Minibinder design against an Alcaligenaceae cysteine dioxygenase family protein

This site on a cysteine dioxygenase family protein from Alcaligenaceae posed a problem of mixed chemistry. Its loops and strands presented backbone groups, hydroxyls and basic side chains beside nonpolar patches, so a binder had to cover the patches while making up for the water it displaced from polar groups. All structures and outcomes here were predicted by models, and none was tested experimentally.

Target sequence: MIEIGNEDVETSSLLRGLVERVEAACMGAVASLPAEVGGALIECSAAGSLLRPEHRIGSASSYTRHILHADPKGRFAIVALVWQPGQYTLVHGHYTWCAYCVVQGSLQEEQYAYDRVTQQAQLTRTVDRSVGACGYGHGGTEQIHRLGNGGNEPAVSIHIYGVDGERVSTHVNRLVKAA

Starting binder, 69 residues: RLNLANINFPNKSDLLKALNKFPDEEISPEQKKRVKEYKKRLQQVETDDEFQELAQKVRDLAREVEERR

Each trial made replacements in the parent, the best binder up to that point.

1. D48N+Q56H changed the binder's third helix. D48 had hydrogen-bonded to target Y63 and the backbones of L90 and N173, while Q56 had rested on target S61. The variant was predicted to be a weaker hit than the parent. No reliable pose emerged. Losing the aspartate's charge may have hurt, but the two replacements were not separated.

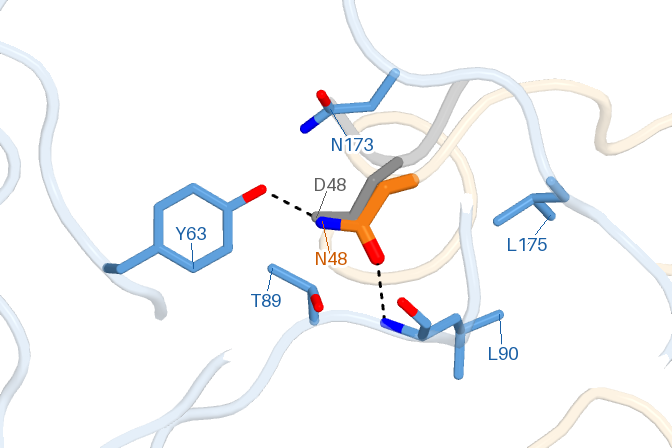
D48N beside target Y63, T89, L90 and N173, with the old side chain gray, the new one orange and target residues blue. The close-ups each come from a single predicted structure, whose polar contacts are dashed; the discussion ignores those that don't recur across predictions.

2. Q56V replaced only the glutamine lying against target S61. It was predicted to make a better binder than the parent and was carried forward. V56 still met S61, and binder T47 gained contact with target Y95. A compact, less flexible side chain may have covered the serine more economically.

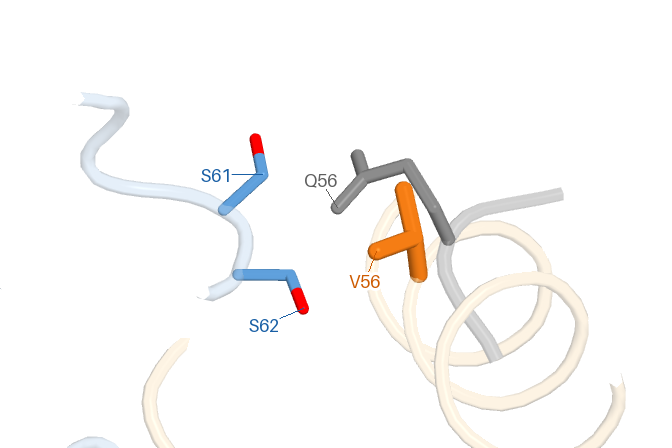
Q56V beside target S61 and S62.

3. E46R reversed the charge of a binder loop residue that had paired, backbone to backbone, with target L175. The variant was predicted to lose much of its affinity. It could not be placed with confidence, and a contact made through the backbone did not explain such sensitivity to the side chain.

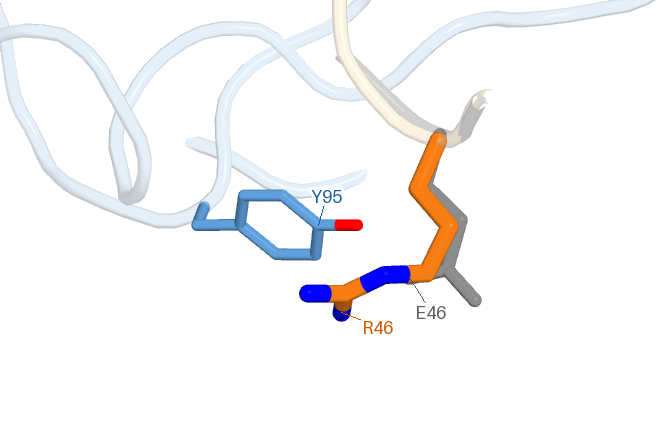
E46R near target Y95.

4. P10Q+E46R combined that reversal with replacement of a loop proline that had grazed target L90. The target was expected to find this a tighter partner, and it became the parent. Q10 hydrogen-bonded to target R146, while R46 kept the L175 pairing and bonded to the backbone of target T170. Binder T47 left target Y95 for its starting contacts with S169, T170 and N173. Comparison with trial 3 credited the recovery to P10Q, perhaps through its new bond or a freer loop.

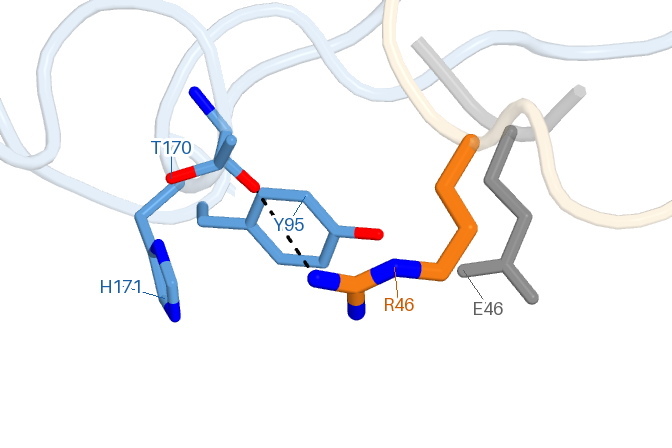
E46R among target Y95, T170 and H171.

5. F9Y+Q10P+R46Q+E50Y altered residues that had, respectively, brushed target L90, bonded to R146, bonded to T170 and L175, and leaned on T170. The result was modelled as a weaker hit than the parent. The binder sat differently: Q46 bonded to target S61, and Y50 lay against target Y63, T89 and L90 while bonding to the Y88 backbone. Y9 and P10 made no lasting contact. The new interactions apparently did not repay those lost.

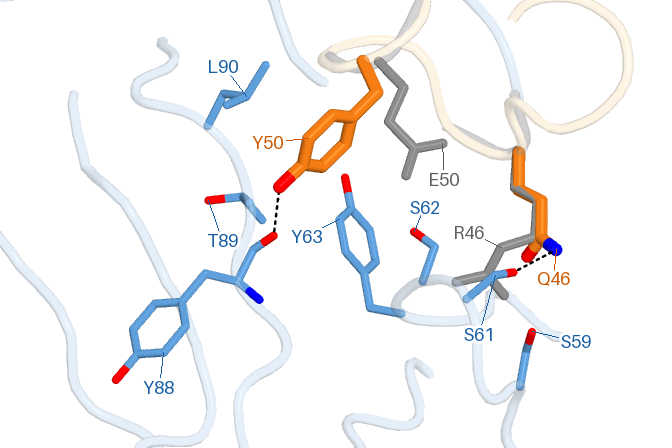
R46Q+E50Y near target S61, Y63, Y88, T89 and L90, with the old binder laid onto the new pose.

6. Q10M+D48A put nonpolar groups in place of the glutamine bonded to target R146 and the aspartate bonded to target Y63, L90 and N173. It was predicted to leave a far poorer binder, with no dependable pose. Neither new side chain could reproduce the old hydrogen bonding, a plausible cause that could not be divided between them.

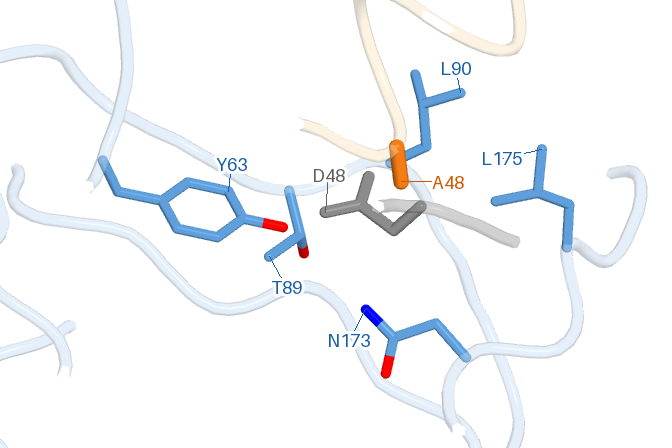
D48A beside target Y63, T89, L90 and N173.

7. N11D+E50L changed an asparagine that had skimmed target L90 and a glutamate resting on target T170. The variant was predicted to gain affinity, and both replacements were kept. The contacts stayed much the same and did not explain the gain. Leucine may have suited the threonine's methyl group, or the relocated negative charge may have suited nearby basic target residues.

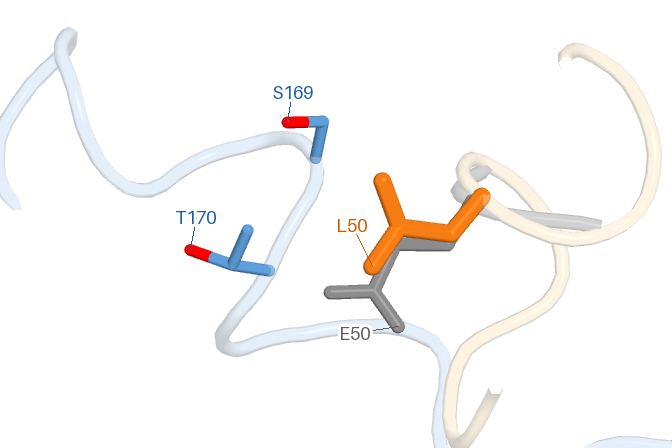
E50L beside target S169 and T170.

8. F9L+Q10Y+R59K+R68S spanned a loop and the third helix. In this parent, F9 and Q10 had only brushed target L90, with Q10 also grazing R146. R59 had bonded to the backbone of target S61, and R68 had no regular partner. The target was expected to find the variant a tighter partner, and all four replacements were carried forward. The L9 backbone bonded to target R146, while Y10 paired its backbone with target V91 and lay against V91 and R146. Binder D11 gained a bond to the backbone of target A178. K59 and S68 made no persistent contact, and binder N8 and L50 lost their hold on target G86 and T170, respectively. Better seating of the loop was the likely benefit, although no replacement was isolated.

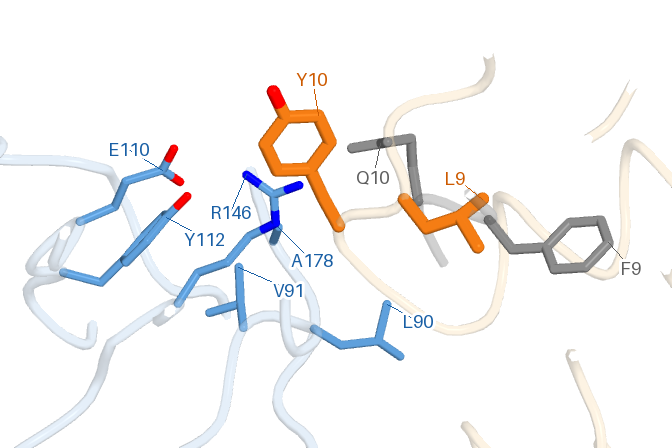
F9L+Q10Y near target L90, V91, R146 and A178.

9. T47V+L50Y replaced a threonine that had bonded to the backbone of target S169 and touched T170 and N173, along with a leucine that had skimmed S169 and T170. This binder was computed to be a far weaker hit. V47 kept the packing but not the bond, and Y50 met target T170. Binder D49 lost its bond to target N173, although binder N8 and D48 gained contacts with target R146 and L175, respectively. The missing hydroxyl was a likely cause, but the tyrosine's bulk could have contributed.

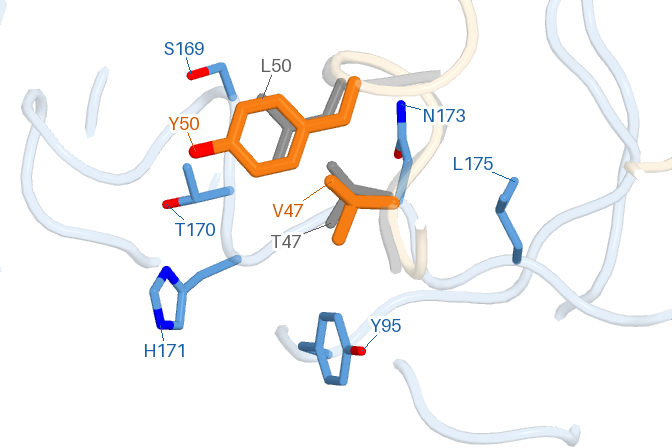
T47V+L50Y near target Y95, S169, T170 and N173.

10. D48E added one methylene to the residue that had touched target T89 and bonded to Y63, L90 and N173. It was predicted to leave a much poorer binder than the parent. E48 retained the bonds and added packing, so the contacts alone did not explain the loss. The longer side chain may have fitted only with strain.

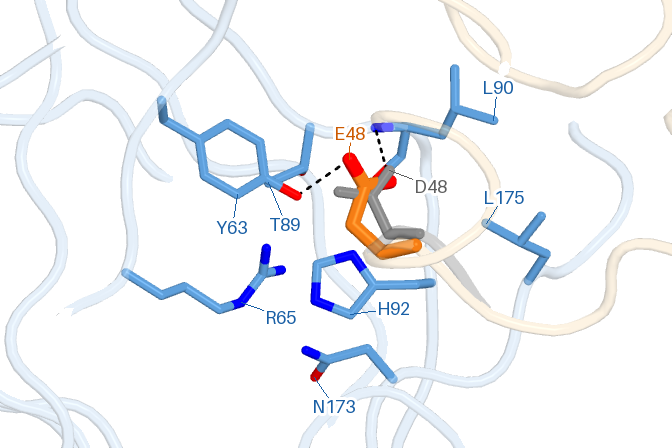
D48E among target Y63, R65, T89, L90 and N173.

11. R46L+D49S+Q52Y+V56S changed residues along the third helix and the loop before it. R46 had paired with target L175, and D49 had formed a salt bridge with target R65 and a bond to N173. Q52 had touched target Y63 and bonded to the Y88 backbone, and V56 had covered target S61. The variant was predicted to lose affinity heavily and had no trustworthy pose. Removal of the salt bridge was one of several possible causes.

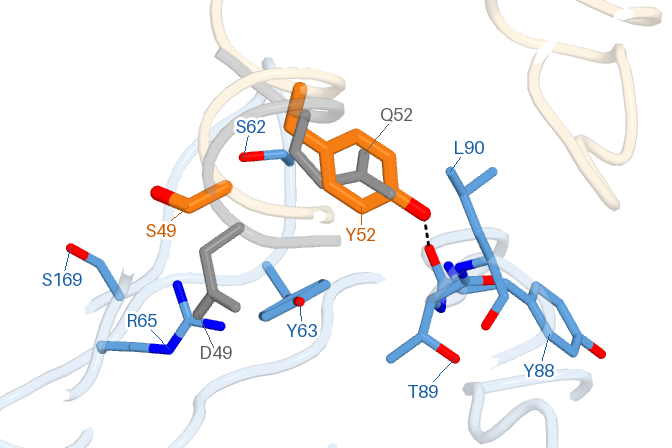
D49S+Q52Y near target Y63, R65, Y88 and S169.

12. Y10P+D49E replaced the tyrosine paired with target V91 and lengthened the acid bridging to target R65. The target was expected to find this a much looser partner, and its placement was uncertain. Proline removed both the aromatic ring and a backbone NH, while glutamate may have overreached the salt bridge. Either could have been responsible.

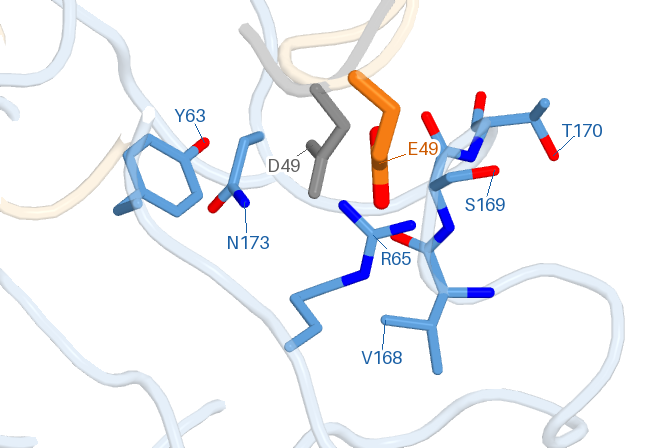
D49E near target R65, S169 and N173, with the variant laid onto the parent's pose.

13. L9F+Y10F+D48T+Q52S changed the loop residues bonded to target R146 and V91, and helix residues that had both engaged target Y63 and nearby backbone. The variant was modelled as a far weaker hit, without a credible pose. Replacing D48 was a reasonable suspect after trial 10, though the other changes could not be cleared.

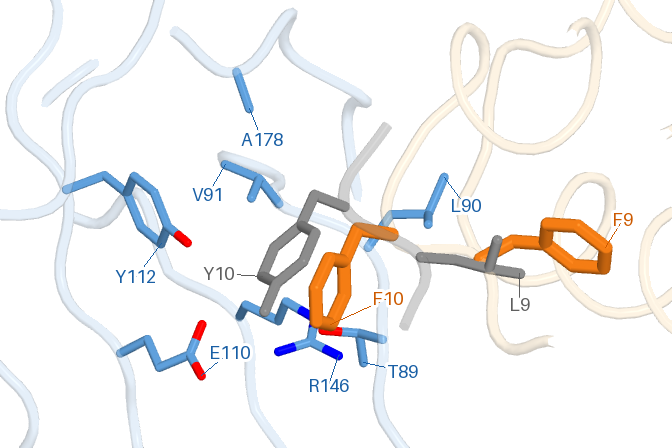
L9F+Y10F near target L90, V91 and R146, with the variant laid onto the parent's pose.

14. D11Y+F51N replaced an aspartate that had formed a salt bridge with target K177 and bonded to A178, and a phenylalanine that had covered target L90. The pair was predicted to leave a far poorer binder. No well-defined complex resulted. Losing the charge pair, the hydrophobic contact or both probably accounted for this.

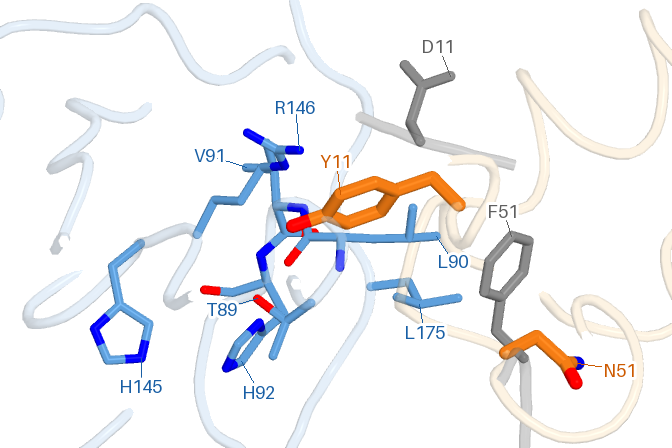
D11Y+F51N near target L90, V91, R146 and L175, with the variant laid onto the parent's pose.

15. R46T+D48A shortened the residue paired with target L175 and the aspartate bonded to target Y63, L90 and N173. The variant was predicted to suffer a large loss of affinity, and its position on the target was unresolved. As in trial 6, the missing carboxylate was a likely reason, but D48A was never tried alone.

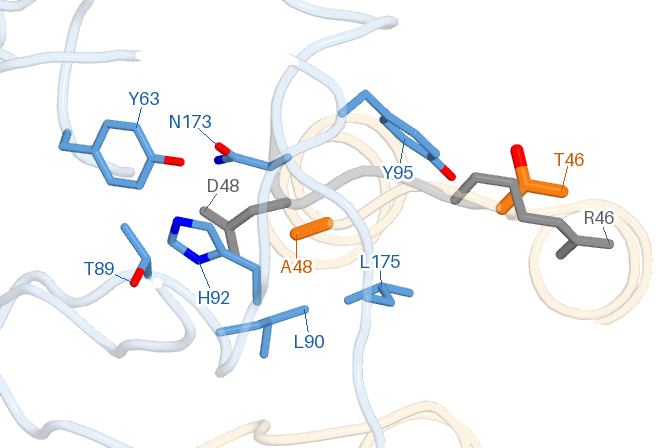
R46T+D48A near target Y63, L90, Y95, N173 and L175.

16. L50M replaced the leucine that had lightly brushed target S169 and T170. The target was expected to find this a looser partner than the parent. M50 made the same marginal contacts, which left the decline unexplained, though methionine's greater flexibility may have carried a cost.

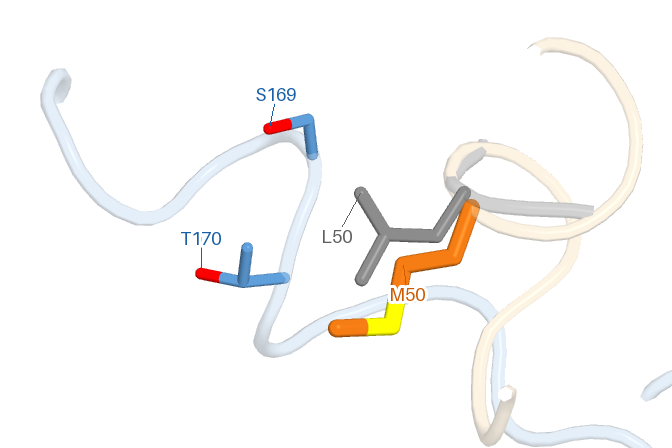
L50M beside target S169 and T170.

The best design came from trial 8 and was predicted to bind far better than the start, with a confidently modelled interface. It carried F9L+P10Y+N11D+E46R+E50L+Q56V+R59K+R68S.

Final sequence: RLNLANINLYDKSDLLKALNKFPDEEISPEQKKRVKEYKKRLQQVRTDDLFQELAVKVKDLAREVEESR

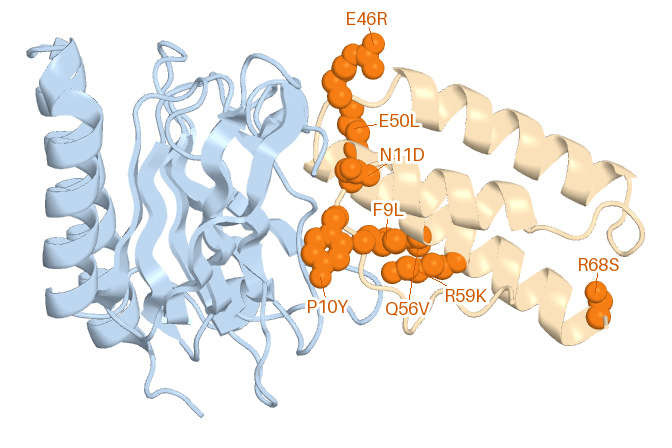
The final complex, with the target pale blue, the binder pale orange and side chains that differ from the start as orange spheres.

The predictions favored a core of short polar side chains on the binder: T47 bonding to the backbone of target S169, D48 to target Y63 and the L90 backbone, and D49 pairing with target R65. The evidence was clearest at position 48, where even glutamate was poorly tolerated. Around this core they favored hydrophobic F51 on target L90, polar Q52 by target Y63 and Y88, compact V56 on target S61, and leucine over methionine at position 50. Binder R46 held target L175 through its backbone, leaving its side-chain preference uncertain.

The predictions also favored a second anchor in the binder loop, with L9 and Y10 offering backbone bonds to target R146 and V91, an aromatic ring at position 10, and acidic D11 near target K177. They disfavored returning proline to position 10, lengthening or neutralizing the core aspartates, and removing the hydroxyl at 47, the charge at 11 or the ring at 51, although most of these warnings came from combined replacements.